Side-chain changes in a minibinder against an exported protein from Enterobacterales

The target was an exported protein from Enterobacterales, with the sequence: MKKILIAAAMLAGMSVSTSLWAADCANPSASAEVDSCAKQGKEATEQALNKAWSEAKGRITTTYKADDKLQKEYQQNLVDSQRGWLKYRDSQCKMQAFLAEEGTTAHDTLTNNCISDIDKQRIEQLKLIPYQ

The starting minibinder had the sequence: MKEVMKALKEKNPKLYDDIMGIAVNYLRRKGYSKDYAYKYLRENPEDVVKIFAELLRKLDEKKFKPYGAYLMDFLKFMGLDVTDEELRKMLGIN

All structures and outcomes described here were computed, and none was measured in an experiment.

1. The first variant carried phenylalanine in place of Asp84, a residue in helix 6 of the binder with no steady target contact. With this change, the target was predicted to be engaged about as well as by the parent sequence, which was retained. Phe84 only grazed target Pro28, and scattered gains and losses of contact elsewhere brought no evident net benefit.

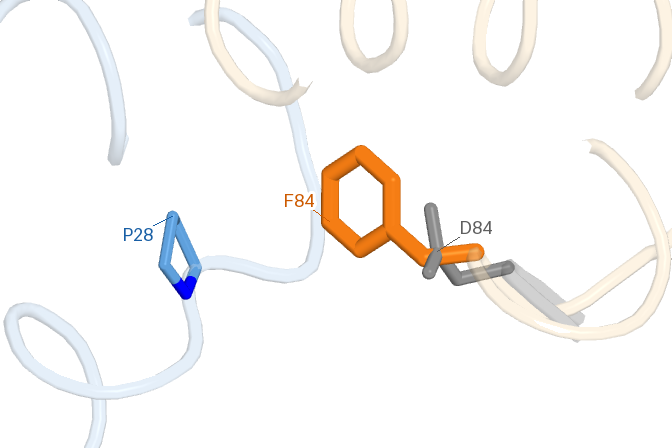
Phenylalanine in place of Asp84 near target Pro28, with the old side chain gray, the new one orange and target residues blue. These views use one predicted model apiece and draw its polar contacts as dashes; the text goes by what most predictions agree on, which may be fewer bonds.

2. Arginine was tried in place of Tyr70, in helix 5, which had packed against target Ser31, Asp35 and Ala106 and hydrogen-bonded to Asp35. Following the change, the modelled complex was less stable, and the variant was set aside. No reliable binding pose emerged. Although arginine could in principle pair with Asp35, its flexible chain probably substituted poorly for the ring.

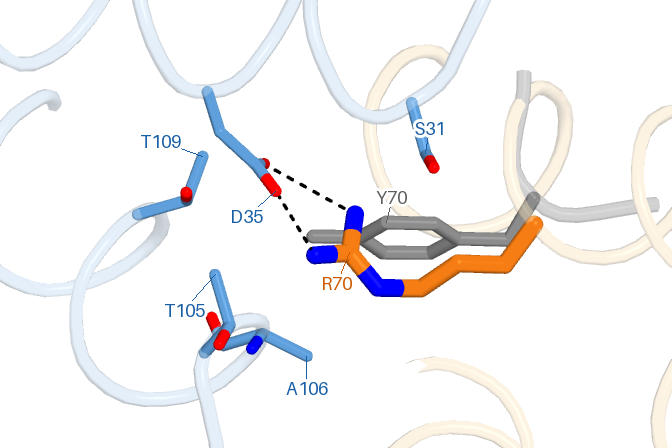
Arginine in place of Tyr70, with target Ser31, Asp35 and Ala106.

3. Lysine was placed at Met72 of helix 5, which had made no lasting contact with the target. Predicted binding was flat, and the parent sequence stood. Lys72 brushed target Ser29, while binder Lys65 and Tyr67 met target Pro28 and Leu110, respectively, apparently adding little.

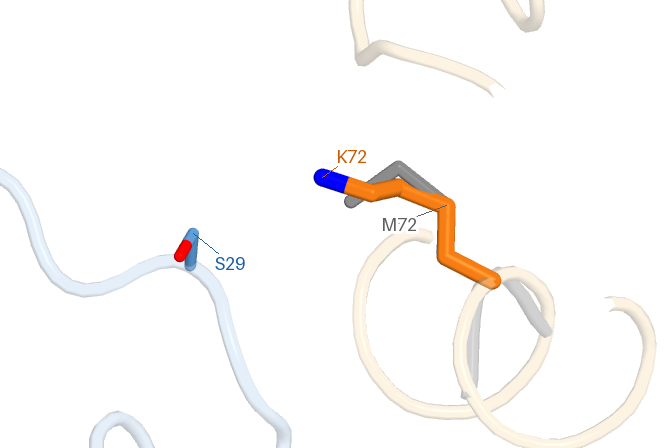
Lysine in place of Met72 near target Ser29, with the old binder laid onto the new pose.

4. Isoleucine was introduced in place of Pro66, a helix 5 residue resting against target Val34. Compared with the parent sequence, the variant was predicted to be a better binder, and the change was carried forward. Ile66 kept the Val34 contact and also reached target Thr109. Binder Lys63 now lay against target Leu99, while binder Tyr67 hydrogen-bonded to the Leu99 backbone and touched target Leu110. The larger hydrophobic side chain probably covered this helical surface more fully, and removing proline may also have freed the local backbone.

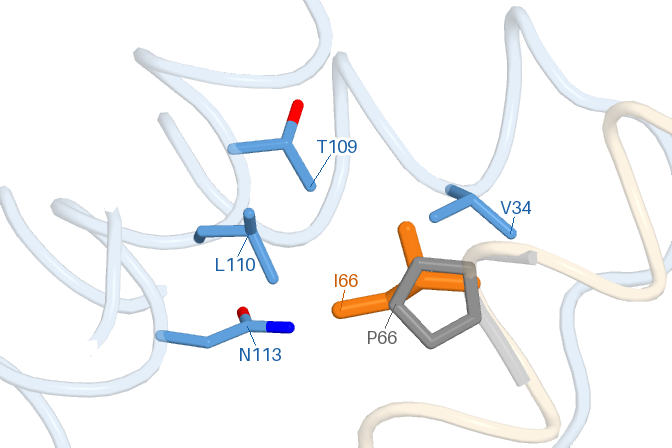
Isoleucine in place of Pro66, with target Val34, Thr109, Leu110 and Asn113 and the old binder laid onto the new pose.

5. Phenylalanine in place of Asp84, which still lacked a steady contact, was tried again in the new parent sequence. Predicted affinity was maintained, and the change was not kept. The ring now rested on target Ser29, and binder Ala69 met target Ala30, but a small polar serine presumably offered an aromatic ring little surface to bury.

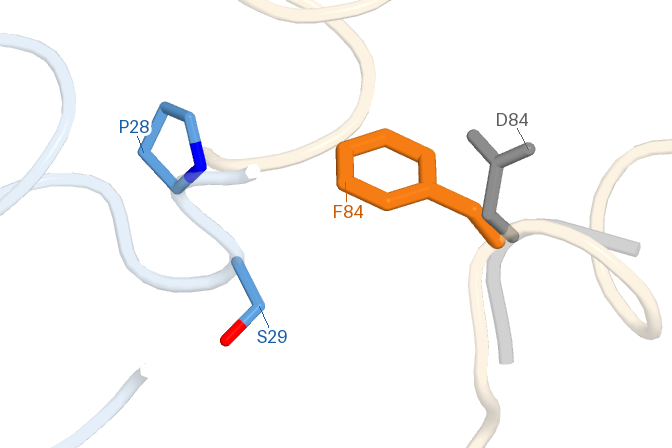
Phenylalanine in place of Asp84, with target Pro28 and Ser29.

6. This variant had glycine in place of Asn44, a binder loop residue without a regular partner on the target. In the model, the target was engaged less well than by the parent sequence, so asparagine stayed. Gly44 likewise made no steady contact. Binder Ile22 gained target Ala100, while binder Val24 lost target Glu101 and binder Asn25 lost target Leu99 and Ala100. The same losses had been tolerated in variant 1, so the contacts did not readily explain the result; glycine may have loosened the loop.

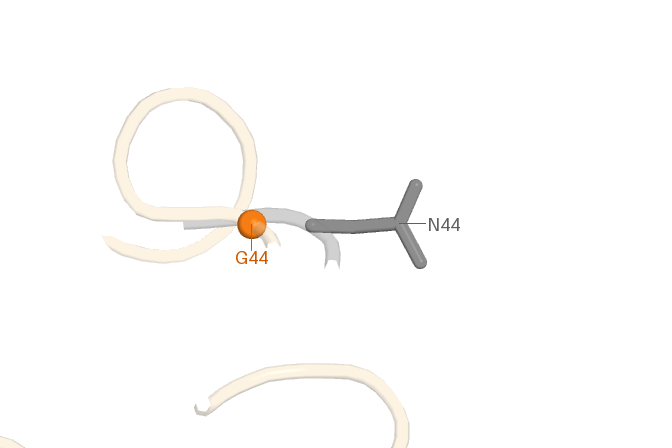
Glycine in place of Asn44, with the old binder laid onto the new pose.

7. Lysine was tested in place of Leu80, another binder loop residue with no persistent target contact. Following the change, the computed complex was about equally stable, and leucine was retained. The lysine found no steady partner either, suggesting that this position mattered little to the interface.

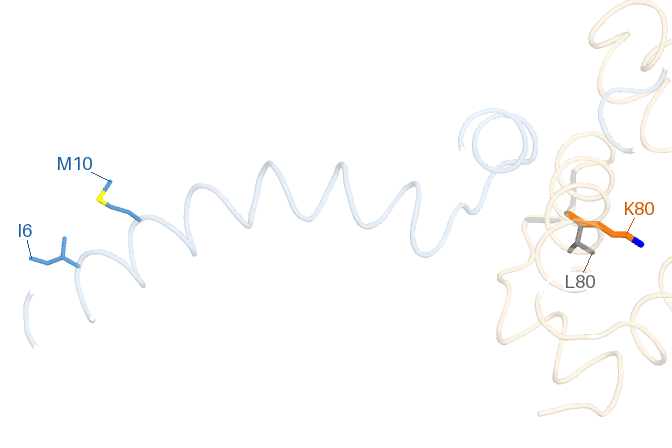
Lysine in place of Leu80, with target Ile6 and Met10.

8. Phenylalanine in place of Tyr70 removed the hydroxyl from the helix 5 residue that had touched target Ser31, Asp35 and Ala106 and hydrogen-bonded to Asp35. Predicted binding went down, and the change was dropped. The binder could not be placed with confidence. Since the ring was preserved, the hydroxyl's bond to Asp35 was the likely loss. Together with the arginine variant, this suggested that the site needed both a ring and a hydrogen-bond donor.

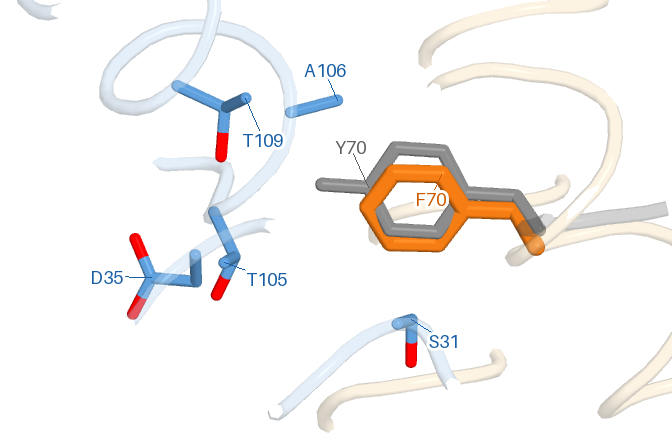
Phenylalanine in place of Tyr70, with target Ser31, Asp35 and Ala106.

9. Methionine was put in place of Asp73, in helix 5, which had hydrogen-bonded to both the backbone and the side chain of target Ser31. Against the parent sequence, this was predicted to give a far poorer binder, and it was rejected. No dependable pose was obtained. A carboxylate can accept hydrogen bonds from a backbone amide and a serine hydroxyl together, an anchor that methionine probably could not reproduce.

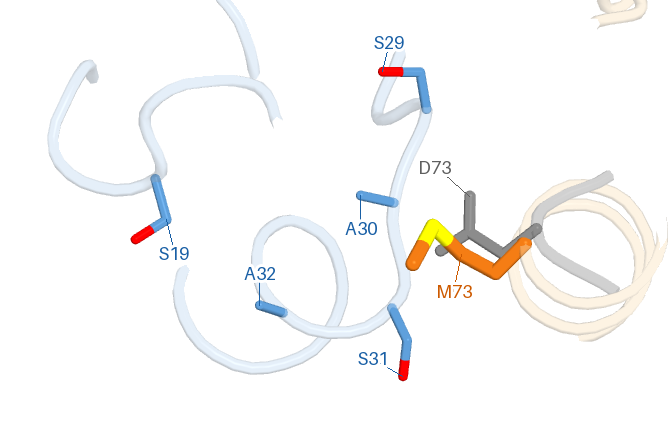
Methionine in place of Asp73, with target Ser29, Ala30, Ser31 and Ala32.

10. Leucine was examined in place of Lys76, further along helix 5 and without steady target contact. Computed affinity held about level, leaving the parent sequence as it was. Leu76 also stayed out of the interface, and a contact gained between binder Ala69 and target Val34 made no evident difference.

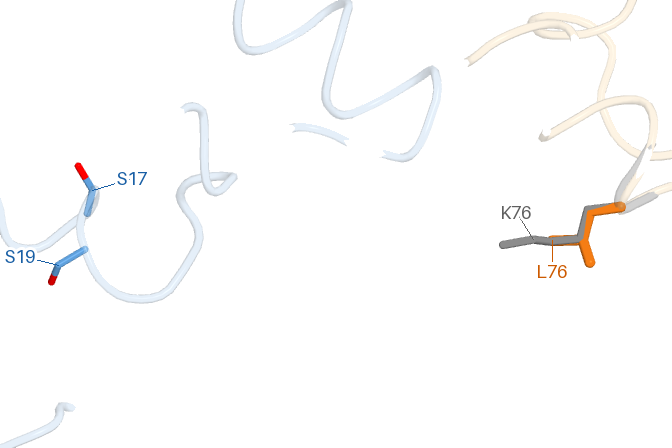
Leucine in place of Lys76, with target Ser17 and Ser19.

11. Isoleucine in place of Val24 enlarged a helix 2 side chain that had leaned on Glu101 in a target loop. With this change, the target was predicted to be engaged about as well as before, and valine was kept. Ile24 made the same contact, although the backbone hydrogen bond between binder Gly21 and Glu101 was lost. The extra carbon presumably had little to gain beside a charged residue.

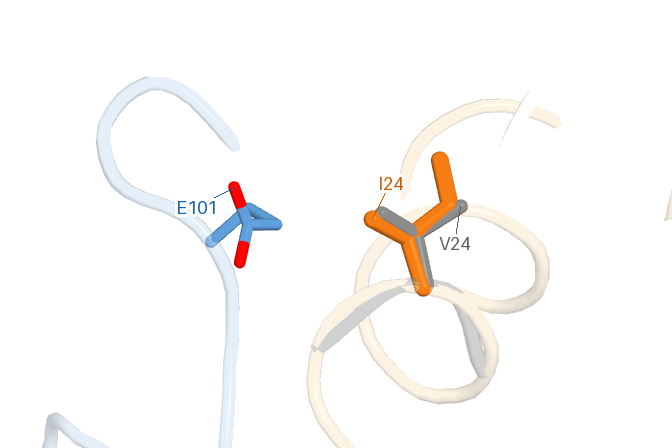
Isoleucine in place of Val24, with target Glu101.

12. Alanine was tried in place of Asn25, in helix 2. The asparagine had hydrogen-bonded to target Glu101 and the backbone of target Phe98, and had packed along Leu99, Ala100 and Glu101. Following the change, the modelled complex was more stable, and this variant became the parent sequence. Ala25 touched only Leu99 and Ala100, while binder Arg29 reached Leu99 and binder Ala69 met target Val34. Binder Lys34 lost its salt bridge to Glu101, and binder Tyr70 its packing on target Asp35. A small, nonpolar, helix-favoring residue probably suited this patch better than an amide, whose hydrogen bonds may not have repaid the cost of shedding water.

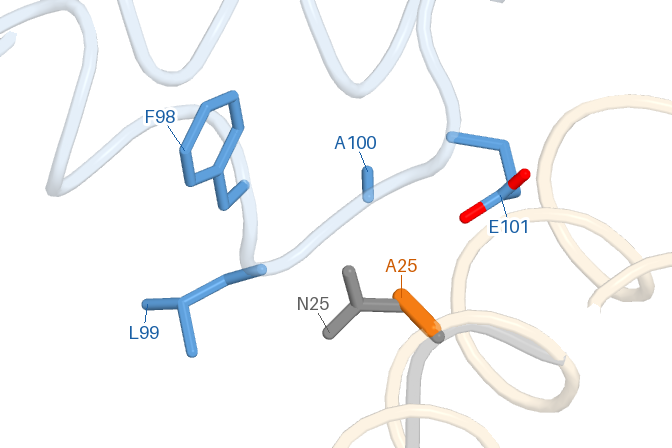
Alanine in place of Asn25, with target Phe98 to Glu101 and the old binder laid onto the new pose.

13. Serine in place of Phe77 removed a helix 5 ring that had no sustained contact with the target. Predicted binding was flat, and the change was not adopted. Ser77 made no steady contact either, consistent with a position outside the binding surface.

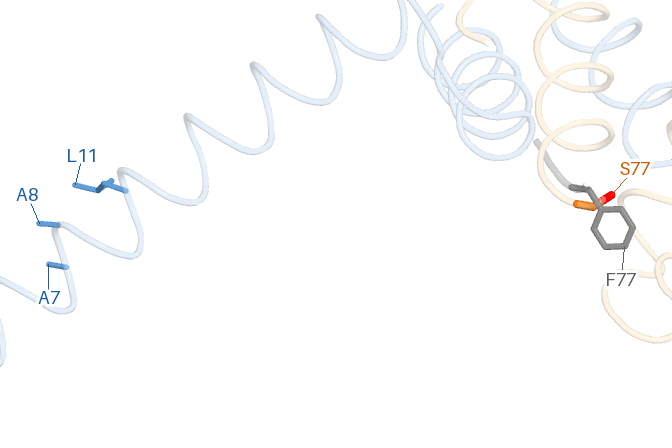
Serine in place of Phe77, with target Ala7, Ala8 and Leu11.

14. Tryptophan was introduced in place of Glu3, a helix 1 residue lacking a stable target partner. The variant was predicted to bind much like the parent sequence, which was retained. The pose shifted, but Trp3 formed no lasting contact, so its large ring apparently went unused.

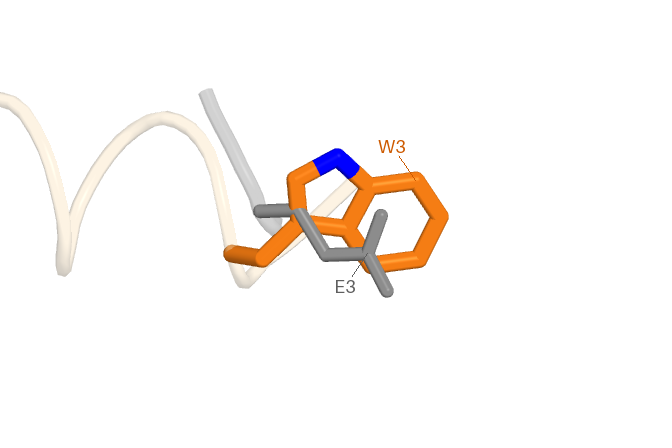
Tryptophan in place of Glu3, with the old binder laid onto the new pose.

15. Phenylalanine was tested in place of Asp18, in helix 2. The aspartate had sat near the like charge of target Asp35, while packing against target Thr105 and Ala106 and hydrogen-bonding to their backbone. Predicted affinity worsened greatly, and the change was discarded. The model gave no trustworthy pose. The backbone hydrogen bonds probably outweighed any charge repulsion, and a bulky ring, unable to form them, may also have crowded the site.

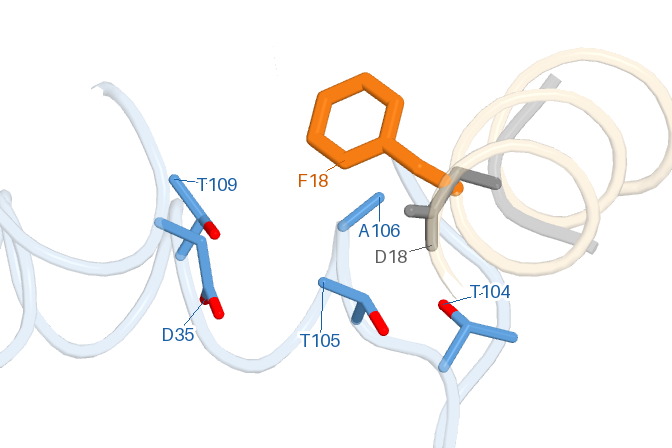
Phenylalanine in place of Asp18, with target Asp35, Thr105 and Ala106.

16. Glycine in place of Glu3 removed a helix 1 side chain with no steady role at the interface. The target was predicted to be engaged about as well as by the parent sequence, which stood. Gly3 held no contact, and binder Arg29 lost its packing on target Leu99. With both glycine and tryptophan tolerated, size seemed unimportant here.

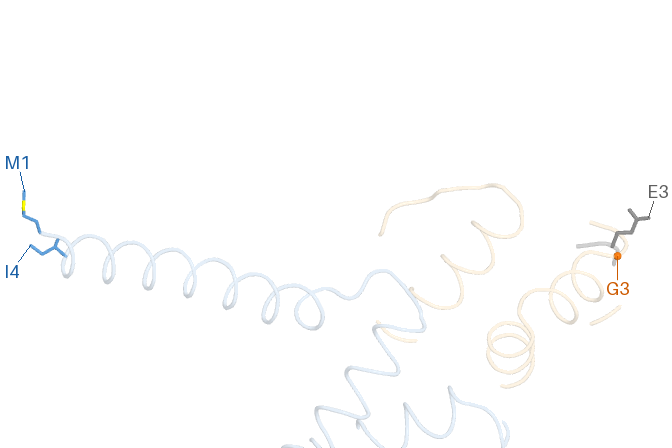
Glycine in place of Glu3, with target Met1 and Ile4.

17. Threonine was put in place of Leu15, a helix 2 residue that had only skimmed target Ser31. Following the change, the computed complex was about equally stable, and leucine stayed. Thr15 had no steady contact. Binder Lys14 gained a hydrogen bond to Ser31, perhaps offsetting the packing lost by binder Ile66 on target Thr109 and by binder Asp73 on target Ala30.

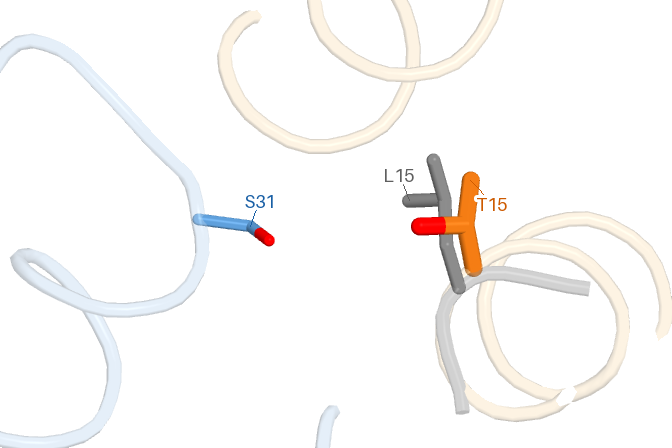
Threonine in place of Leu15, with target Ser31.

18. Threonine was examined in place of Tyr67, in helix 5, which had hydrogen-bonded to the backbone of target Leu99 and rested on target Leu110. Predicted binding went up, and the change was carried forward. Thr67 itself made no steady contact, but binder Ile22, Leu59 and Ile66 gained packing on target Ala100, Leu99 and Leu110, respectively. Binder Arg29 lost Leu99, and Ile66 lost target Thr109. Removing the large ring probably let other nonpolar side chains settle onto this hydrophobic patch.

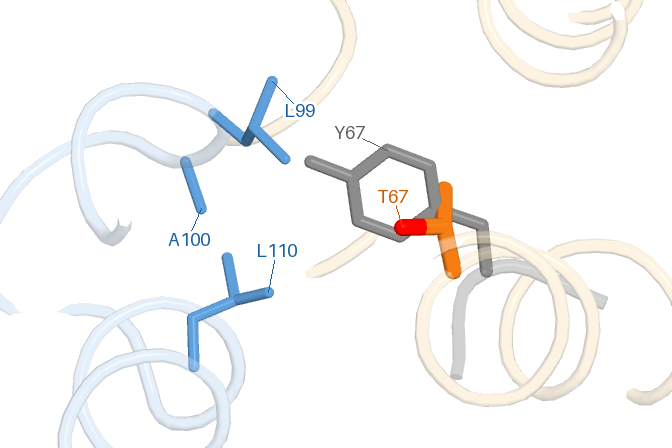
Threonine in place of Tyr67, with target Leu99, Ala100 and Leu110.

19. Leucine was tried in place of Arg28, a helix 2 residue that had formed a salt bridge with target Glu101. Against the parent sequence, the variant was predicted to be a poorer binder, and arginine was retained. Leu28 scarcely reached Glu101, and the loss of the charge pair was the likely cause.

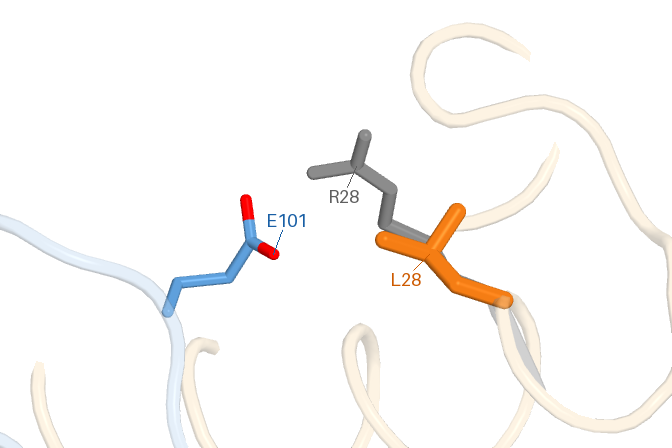
Leucine in place of Arg28, with target Glu101.

The best design overall was variant 18, which combined isoleucine in place of Pro66, alanine in place of Asn25 and threonine in place of Tyr67. It was predicted to bind far better than the starting design, and its interface was modelled with confidence.

Its sequence was: MKEVMKALKEKNPKLYDDIMGIAVAYLRRKGYSKDYAYKYLRENPEDVVKIFAELLRKLDEKKFKITGAYLMDFLKFMGLDVTDEELRKMLGIN

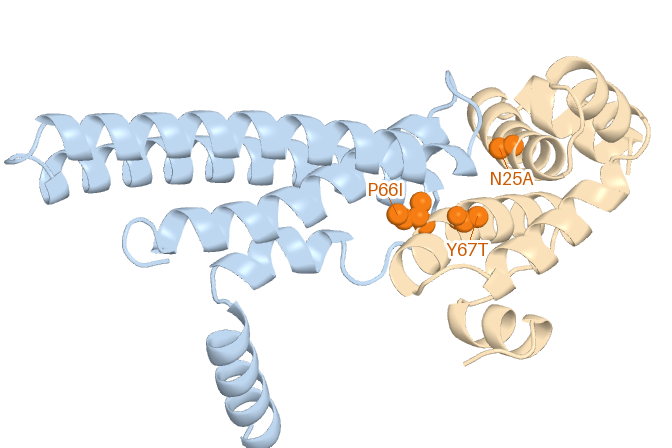
The whole final complex, with the target pale blue, the binder pale orange and side chains that differ from the start as orange spheres.

Taken together, the predictions favored an interface carried by binder helices 2 and 5 and anchored by specific polar groups. These were Asp18 against the backbone of target Thr105 and Ala106, Asp73 against target Ser31, Tyr70 bonded to target Asp35, and Arg28 paired with target Glu101. Binder Lys14 and Lys62 also formed salt bridges, with target Asp35 and Asp117, although neither lysine was varied.

Over the nonpolar surface of target Val34, Leu99, Ala100 and Leu110, the predictions favored a branched hydrophobic residue at binder position 66, a small nonpolar one at 25 and a compact one at 67, even at the expense of hydrogen bonds. They argued against hydrophobic replacements for the charged anchors, especially the two aspartates, against giving up the tyrosine at 70 or even its hydroxyl, and against glycine at loop position 44. The other changes at positions with little or no target contact left predicted binding about the same.